Interviewer: The target is a luciferase family protein from Halobacteria, possibly one domain of it: MIRRNSPLVERLIREAGSWPGVTVGDHRFGGTEFLVASREIGHVHGWGMLDVNFLRRLRDVLVDADLTGVHHLLTDSGWTTFMLRTEADYDRARWLLRLSYLYQVSVLQKRADGTEPYAAVDVAAELRKLDPPEAVRAAFERRSAPA

The starting antibody Fv, numbered sequentially along its heavy (H:) and light (L:) chains, is: VH: QVQLVQSGAEVKKPGSSVKVSCKASGGSLYTSVVSWVRQAPGQGLEWMGWIVPIYRSTNYAQKFQGRVIITADESSNTAYMELNSLKSEDTAVYYCAKARLLLSSRGAEIDPEDAAIWGQGTMVTVSS VL: DIVLTQTPLSLPVSLGDQASISCRSSQSLVNRFGDNDFHWYLQKPGQSPKLLIYKVSNRASGVPDRFSGSGSGTDFTLKISRVEAEDLGVYFCSQVTQSPVTTFGAGTKLELK

Predicted starting complex, target first:
Amino acid sequence: MIRRNSPLVERLIREAGSWPGVTVGDHRFGGTEFLVASREIGHVHGWGMLDVNFLRRLRDVLVDADLTGVHHLLTDSGWTTFMLRTEADYDRARWLLRLSYLYQVSVLQKRADGTEPYAAVDVAAELRKLDPPEAVRAAFERRSAPA
Amino acid sequence: QVQLVQSGAEVKKPGSSVKVSCKASGGSLYTSVVSWVRQAPGQGLEWMGWIVPIYRSTNYAQKFQGRVIITADESSNTAYMELNSLKSEDTAVYYCAKARLLLSSRGAEIDPEDAAIWGQGTMVTVSS
Amino acid sequence: DIVLTQTPLSLPVSLGDQASISCRSSQSLVNRFGDNDFHWYLQKPGQSPKLLIYKVSNRASGVPDRFSGSGSGTDFTLKISRVEAEDLGVYFCSQVTQSPVTTFGAGTKLELK
Repeated sequence: MIRRNSPLVERLIREAGSWPGVTVGDHRFGGTEFLVASREIGHVHGWGMLDVNFLRRLRDVLVDADLTGVHHLLTDSGWTTFMLRTEADYDRARWLLRLSYLYQVSVLQKRADGTEPYAAVDVAAELRKLDPPEAVRAAFERRSAPA
Repeated sequence: QVQLVQSGAEVKKPGSSVKVSCKASGGSLYTSVVSWVRQAPGQGLEWMGWIVPIYRSTNYAQKFQGRVIITADESSNTAYMELNSLKSEDTAVYYCAKARLLLSSRGAEIDPEDAAIWGQGTMVTVSS
Repeated sequence: DIVLTQTPLSLPVSLGDQASISCRSSQSLVNRFGDNDFHWYLQKPGQSPKLLIYKVSNRASGVPDRFSGSGSGTDFTLKISRVEAEDLGVYFCSQVTQSPVTTFGAGTKLELK
């Protein structure tokens, strides 16, 4: 079977696949998954269903702020589901996946020896560019604090 | 209780097409893997393909690629299997079967407990 | 393509006998997570197939403990410790790849002598 990605999904894959340390692979039952090291930050199906992985605390804040929805199957988890259907949806889809990416990078940088592709990512600067609502920033930064 | 009820038996001529339906009650096909399997008289089981409606994703056995179309309709909770260019070798009982998707940190998996749900079968006879 | 070869194709028994059915895969069925996605089904006369054993050795709900499965990689076995009348029918092994793609064995008919 040959599955066609929508142009918006192709754009998201191309953009997110360029982020330092991201690997792109096939997701079981179709779709494309995004990994940093061995951790999945999200996956997207060709018609626009985007599932993004967050720590539960961060997921709760994002859902409460109406920035994304609970996962279509794992409603009691850190996963979210966002529908990428139109051009207007693209910025939010990218924003969500980028937020997950930056969170995972912030965790990985604490344990890395500085040789990984994501080592040079300035998470604080990139988070400022995302300009999240204060509740989201607070939830993100609590997890980024040194152990 | 989940049940799968299939459409009735059909007699078809070579070269025609058949479309078998599989309606679920007591559970949703939308969040399931729905498979189609056939069994020629006195023969074993032959997997034809699956659909995962929530992902709008299908996969077909290579033997049937180009002849089979598997679809689903969420509003009626019904899956369909269409087999085109029928031959006498296509005479068989056609089954639908469903399994629930489980999601984990490793991705989507089939819930093997739920994979025990099969329809009653639909006899399709292809003769001249 | 993965081929599953079942032996025997016909297994005559008396009630109360122990029965053993083998299934051999043309390739190792161990997936990247270390699991064997290998299953057994029973099809009784005039009925649809029914899941019996999943992931090699786990009994499906309602399956009596006289059924057991074992094996790994390429060789798998289903055993019935004491055959009862309700156990008669055709047993199929199956496997599912990561794609997923399903393959069935040809079946073993468990029947009375």

Designer: Every structure and binding effect here is a computed prediction, and none is measured.

Interviewer: Take H:p.Val33Pro with H:p.Ile54Leu. In CDR-H1, H:Val33 packs against target Phe29, while H:Ile54 in CDR-H2 meets target Met49 and His72. Is the pair positive, negative or null for affinity?

Designer: Negative, the prediction says, with no reliable pose. Proline restricts the backbone and leucine branches differently, so either might spoil the fit.

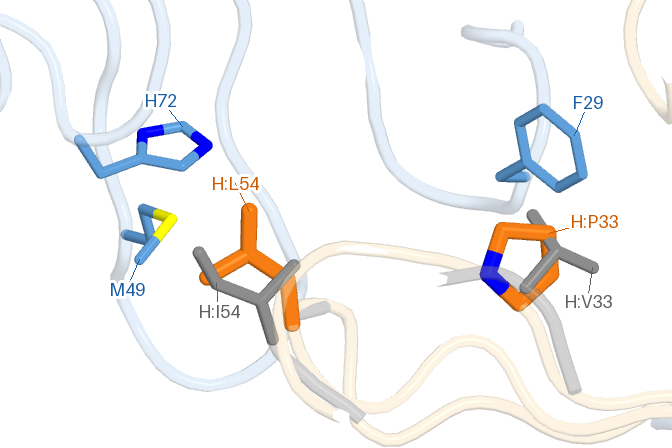
H:p.Val33Pro and H:p.Ile54Leu laid onto the earlier pose near target Phe29, Met49 and His72, with old side chains gray, new ones orange and target residues blue. Only one of the repeated predictions is pictured each time, with dashes for its possible hydrogen bonds; only those that persist from model to model count as bonds in the text.

Interviewer: H:p.Ser104Tyr replaces a CDR-H3 serine that has no steady target contact. Which way does binding move?

Designer: Downward, as computed. The binder's placement becomes uncertain, and the contacts don't explain why.

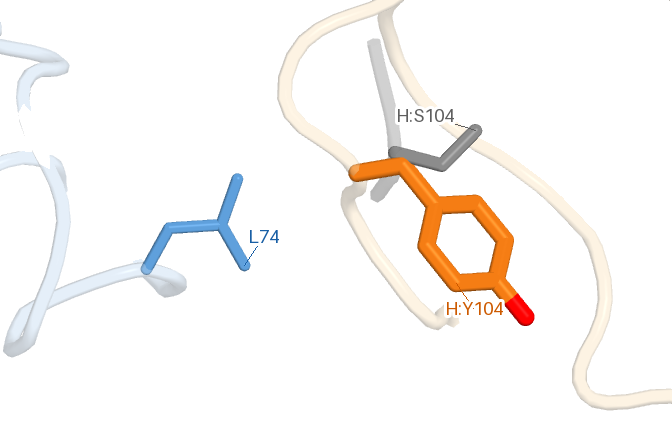
H:p.Ser104Tyr near target Leu74.

Interviewer: In CDR-L3, L:Ser99 grazes target Phe29. Does L:p.Ser99Met impair binding?

Designer: Yes, predicted binding is impaired, and no dependable pose emerges. Methionine may be too long for this spot.

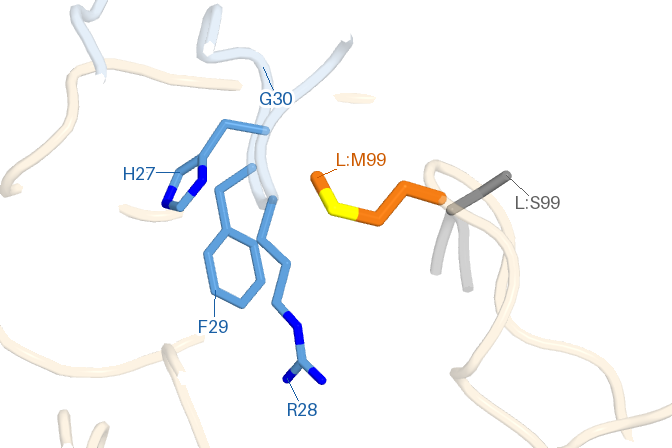
L:p.Ser99Met beside target His27, Arg28, Phe29 and Gly30.

Interviewer: H:Thr31 in CDR-H1 rests on target Leu73, and H:Arg56 in CDR-H2 on target Trp47. Where does H:p.Thr31Trp with H:p.Arg56Trp stand against the current lead, still the starting design?

Designer: Behind it in the prediction, without a trustworthy pose. Two large indole rings may crowd the interface, though neither can be singled out.

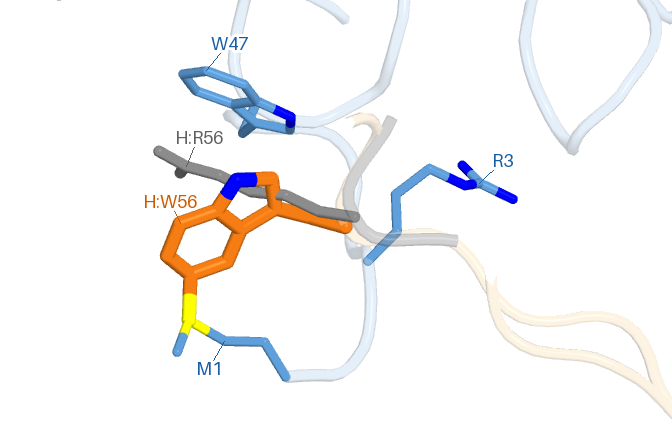
H:p.Arg56Trp with target Met1, Arg3 and Trp47.

Interviewer: H:Ala108 in CDR-H3 lies against target Phe29. Does H:p.Ala108Ile reduce affinity?

Designer: No, predicted affinity stays about the same, so we keep alanine. Isoleucine retains target Phe29 and also reaches His27 and His43. There seems to be room for it, but extra contact need not bring a gain.

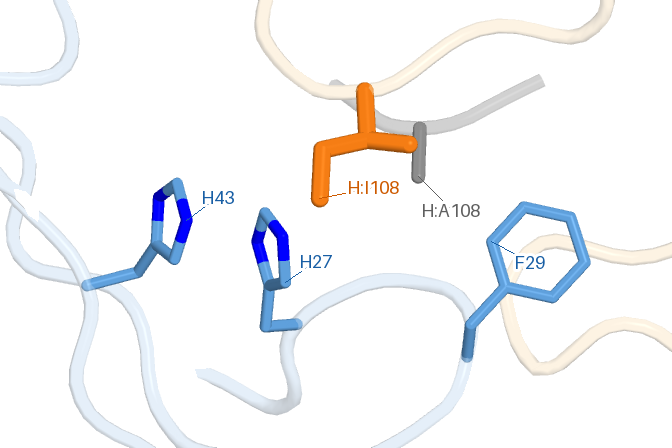
H:p.Ala108Ile among target His27, Phe29 and His43.

Interviewer: Back to H:Ile54, which sits against target Met49 and His72. How would you rate H:p.Ile54Glu?

Designer: Negative for predicted affinity, and the pose is unresolved. Burying a carboxylate beside methionine would mean shedding water with little in return, which may be the trouble.

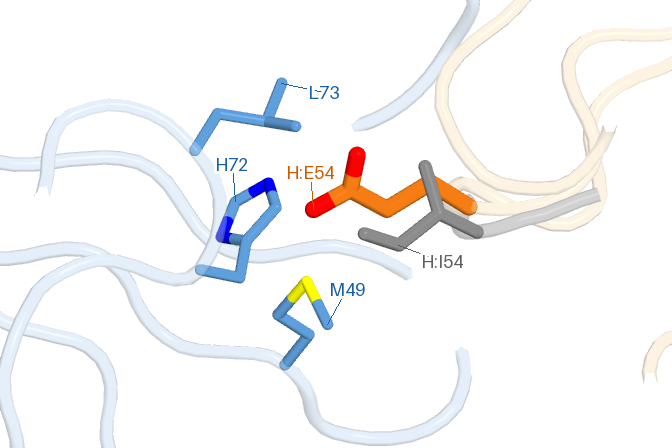
H:p.Ile54Glu laid onto the earlier pose by target Met49, His72 and Leu73.

Interviewer: L:Pro100 in CDR-L3 packs against target Phe29. In which direction does L:p.Pro100Asp take binding?

Designer: Sharply upward in the prediction, and this design becomes the current lead. The aspartate packs against target Arg28 and Phe29, forms a salt bridge with Arg28 and hydrogen-bonds to the Phe29 backbone. Proline's ring can make neither polar bond, which probably explains the gain. Elsewhere, H:Ile54 gains a backbone hydrogen bond to target Trp47, and H:Asn59 meets target Met1.

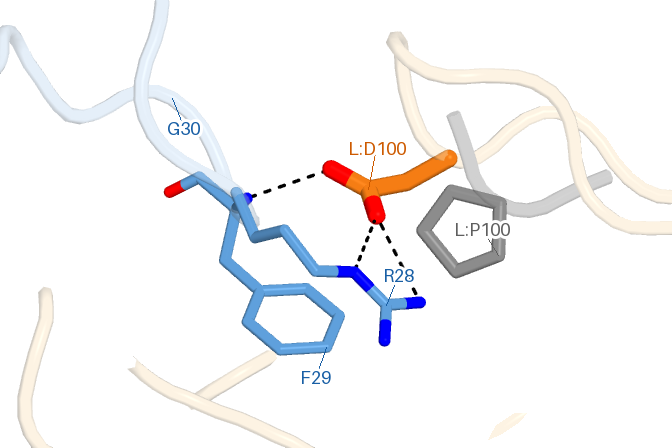
L:p.Pro100Asp with target Arg28, Phe29 and Gly30.

Interviewer: H:Val52 in CDR-H2 also touches target Phe29. Does H:p.Val52Ser harm binding?

Designer: Yes, predicted binding is badly impaired, with no settled pose. Serine is smaller and polar, so it probably removes part of the hydrophobic wall around that ring.

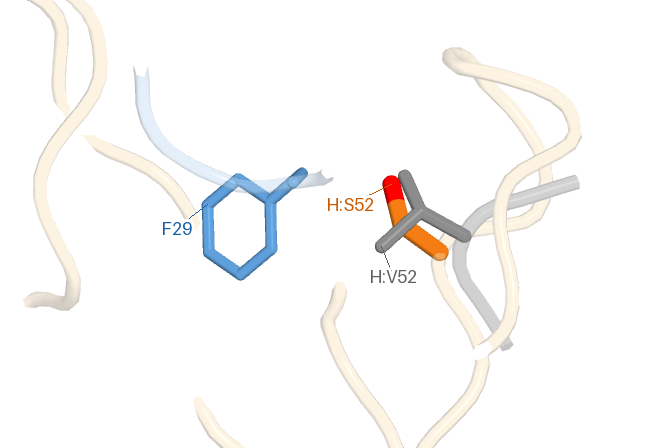
H:p.Val52Ser next to target Phe29.

Interviewer: Now H:p.Ser104Tyr on the design carrying L:Asp100, where H:Ser104 just brushes target Leu74. How does it compare with the current lead?

Designer: It is predicted to come out ahead, so it takes over. The tyrosine holds no steady target contact, which leaves the gain unexplained. The same mutation fared worse in the starting design, so its effect appears to depend on the background.

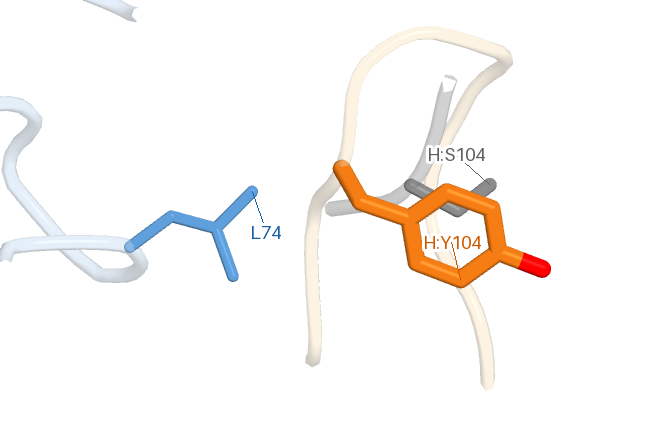
H:p.Ser104Tyr in the L:Asp100 background, near target Leu74.

Interviewer: Next, H:p.Tyr30Trp with H:p.Tyr55Ser. H:Tyr30 in CDR-H1 has no stable target contact. H:Tyr55 in CDR-H2 packs against target Phe29, His45, Met49 and His72, and hydrogen-bonds to His72. Do they reduce affinity?

Designer: Yes, predicted affinity falls steeply, and the pose is uncertain. Serine cannot fill the space of that well-connected ring, which is a plausible cause, but the tryptophan may contribute too.

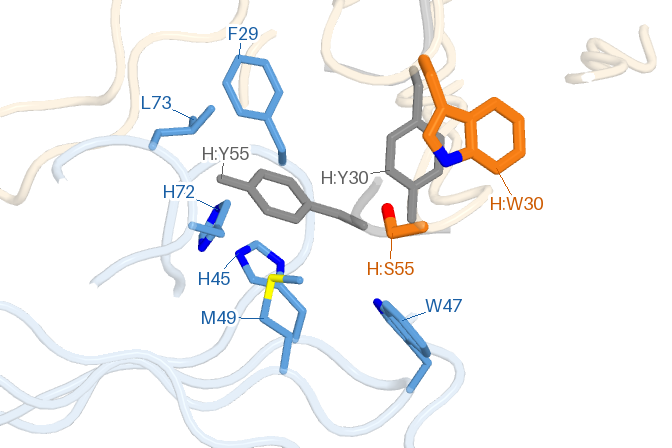
H:p.Tyr30Trp and H:p.Tyr55Ser laid onto the earlier pose by target Phe29, His45, Trp47, Met49, His72 and Leu73.

Interviewer: H:Arg56 lies on target Trp47, close to the like charge of target Arg85. Is H:p.Arg56Gln positive, negative or null?

Designer: Negative, by the computation. Glutamine still contacts Trp47 and removes the charge pairing, and H:Tyr55 gains a backbone hydrogen bond to Trp47. Perhaps arginine's long, cationic side chain suits the indole well enough to outweigh the nearby repulsion.

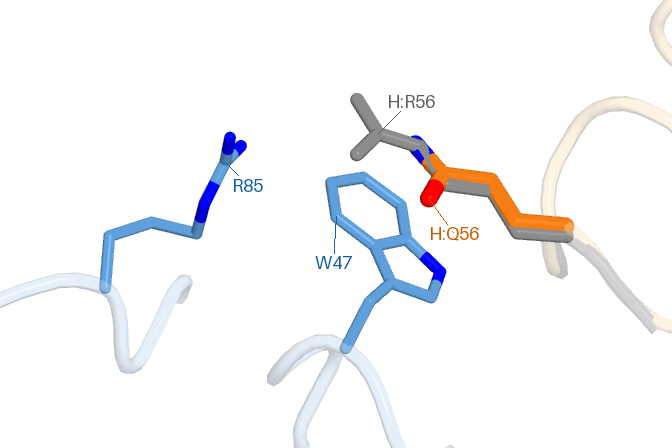
H:p.Arg56Gln with target Trp47 and Arg85.

Interviewer: H:Thr31 touches target Leu73. Which way does binding go with H:p.Thr31Ile?

Designer: It is expected to deteriorate. Isoleucine meets the same leucine, so the contacts offer no clear reason. Both replacements tried here are bulkier and lack the hydroxyl, so a small polar residue may fit better.

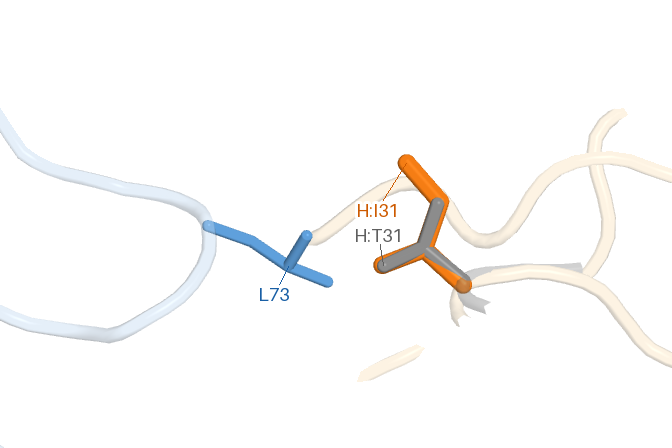
H:p.Thr31Ile against target Leu73.

Interviewer: H:Ser105 in CDR-H3 makes only glancing contact with target Glu40. Does H:p.Ser105Leu impair binding?

Designer: No, it improves predicted binding and gives us a new lead. The leucine packs against target Leu73 and Leu74, and H:Leu102 now reaches Leu73 as well. Together they probably form a hydrophobic cluster that shelters this target loop from water.

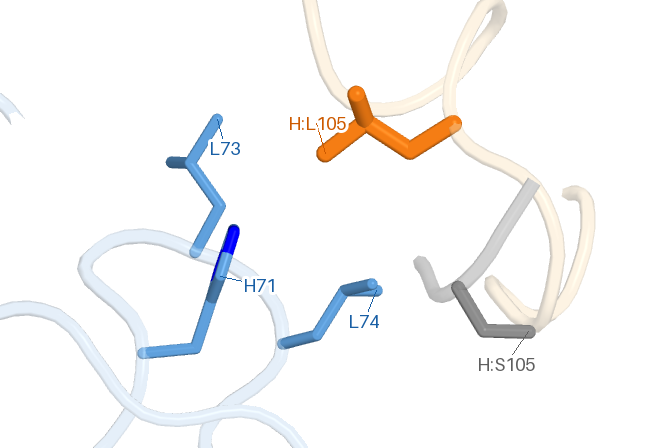
H:p.Ser105Leu by target His71, Leu73 and Leu74, with the old binder laid onto the new pose.

Interviewer: H:Thr58 in CDR-H2 skims target Met1. Where does H:p.Thr58Ile stand relative to the current lead?

Designer: About level in the prediction, so threonine stays. Isoleucine only grazes target Ile2, and the position seems too peripheral to matter much.

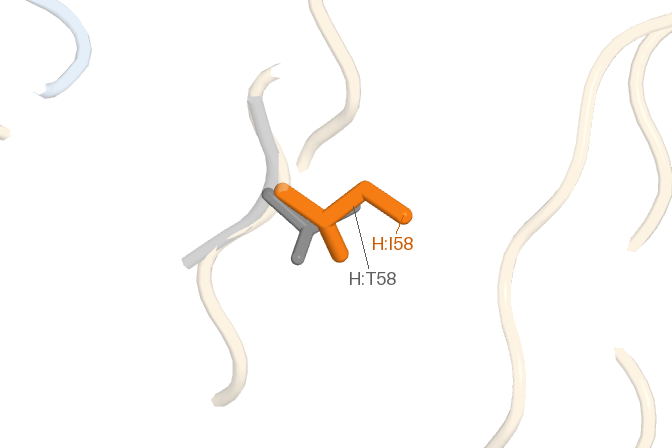
H:p.Thr58Ile, with no target residue close enough to draw.

Interviewer: In CDR-L3, L:Val96 lightly touches target Arg28, and L:Thr97 has no steady contact in the current lead. Does L:p.Val96Leu with L:p.Thr97Ser reduce affinity?

Designer: No, the pair raises predicted affinity, and both are carried forward. L:Leu96 packs against target Arg28 and Phe29, while L:Ser97 makes a backbone hydrogen bond to Arg28, as the threonine does in the starting design. Longer reach at one position and less branching at the other may seat the loop better, but their effects can't be separated.

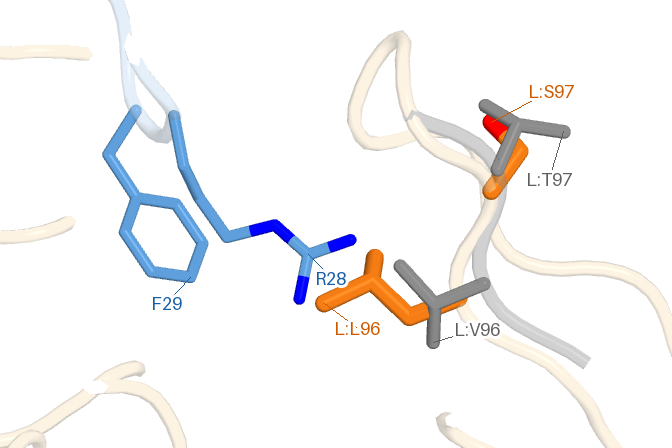
L:p.Val96Leu and L:p.Thr97Ser beside target Arg28 and Phe29.

Interviewer: In the current lead, H:Tyr104 now packs against target Phe29. How do you rate H:p.Tyr104Asp?

Designer: Strongly negative, as modelled, so tyrosine stays. Aspartate only brushes target Leu74 and Trp79. H:Leu102 also loses target Leu73, and L:Leu96 loses target Phe29. Swapping an aromatic ring for a charge seems to loosen packing well beyond the mutated position.

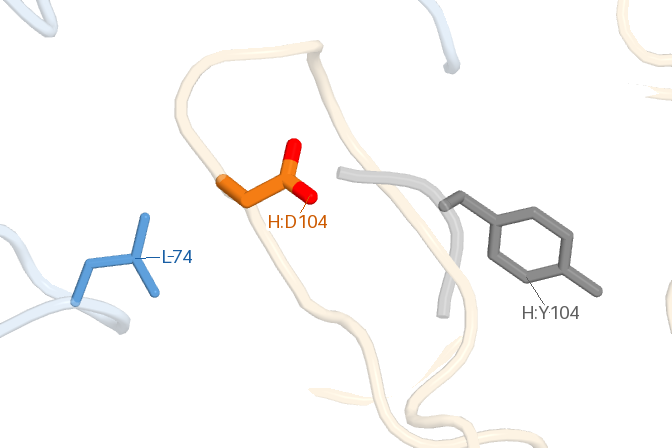
H:p.Tyr104Asp near target Leu74, with the old binder laid onto the new pose.

Interviewer: Which design is best overall?

Designer: The one carrying L:p.Pro100Asp, H:p.Ser104Tyr, H:p.Ser105Leu, L:p.Val96Leu and L:p.Thr97Ser. It is predicted to bind far better than the start, with a confidently modelled interface: VH: QVQLVQSGAEVKKPGSSVKVSCKASGGSLYTSVVSWVRQAPGQGLEWMGWIVPIYRSTNYAQKFQGRVIITADESSNTAYMELNSLKSEDTAVYYCAKARLLLYLRGAEIDPEDAAIWGQGTMVTVSS VL: DIVLTQTPLSLPVSLGDQASISCRSSQSLVNRFGDNDFHWYLQKPGQSPKLLIYKVSNRASGVPDRFSGSGSGTDFTLKISRVEAEDLGVYFCSQLSQSDVTTFGAGTKLELK

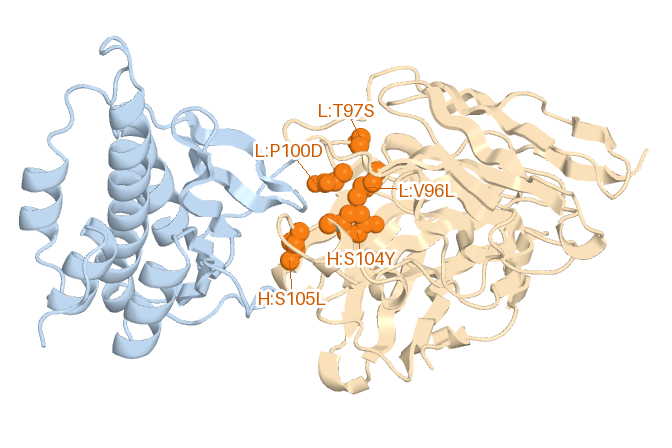
The whole final complex, with the target pale blue, the binder pale orange and side chains that differ from the start as orange spheres.

Interviewer: What does this target want from a binder?

Designer: The predictions favor hydrophobic and aromatic side chains around target Phe29, supplied by H:Val33, H:Trp50, H:Val52, H:Tyr55, H:Leu101, H:Tyr104 and L:Leu96. Next door, target Arg28 suits acidic partners, L:Asp37 and especially L:Asp100, along with the backbone bond from L:Ser97. The Phe29 backbone takes hydrogen bonds from H:Ser57 and L:Asp100, and L:Arg32 pairs with target Glu33.

They also favor leucines at H:101, H:102 and H:105 over the target's Leu73 and Leu74 patch, with a small threonine at H:31. H:Ile54 and H:Tyr55 cover target Met49 and His72, and H:Arg56 is preferred to glutamine on target Trp47.

The predictions argue against acids at H:54 and H:104, serine at H:52, and added bulk at H:31 or L:99, while isoleucine at H:58 or H:108 brings no clear benefit. They favor charge where it has a partner, and nonpolar packing on the target's phenylalanine and leucines.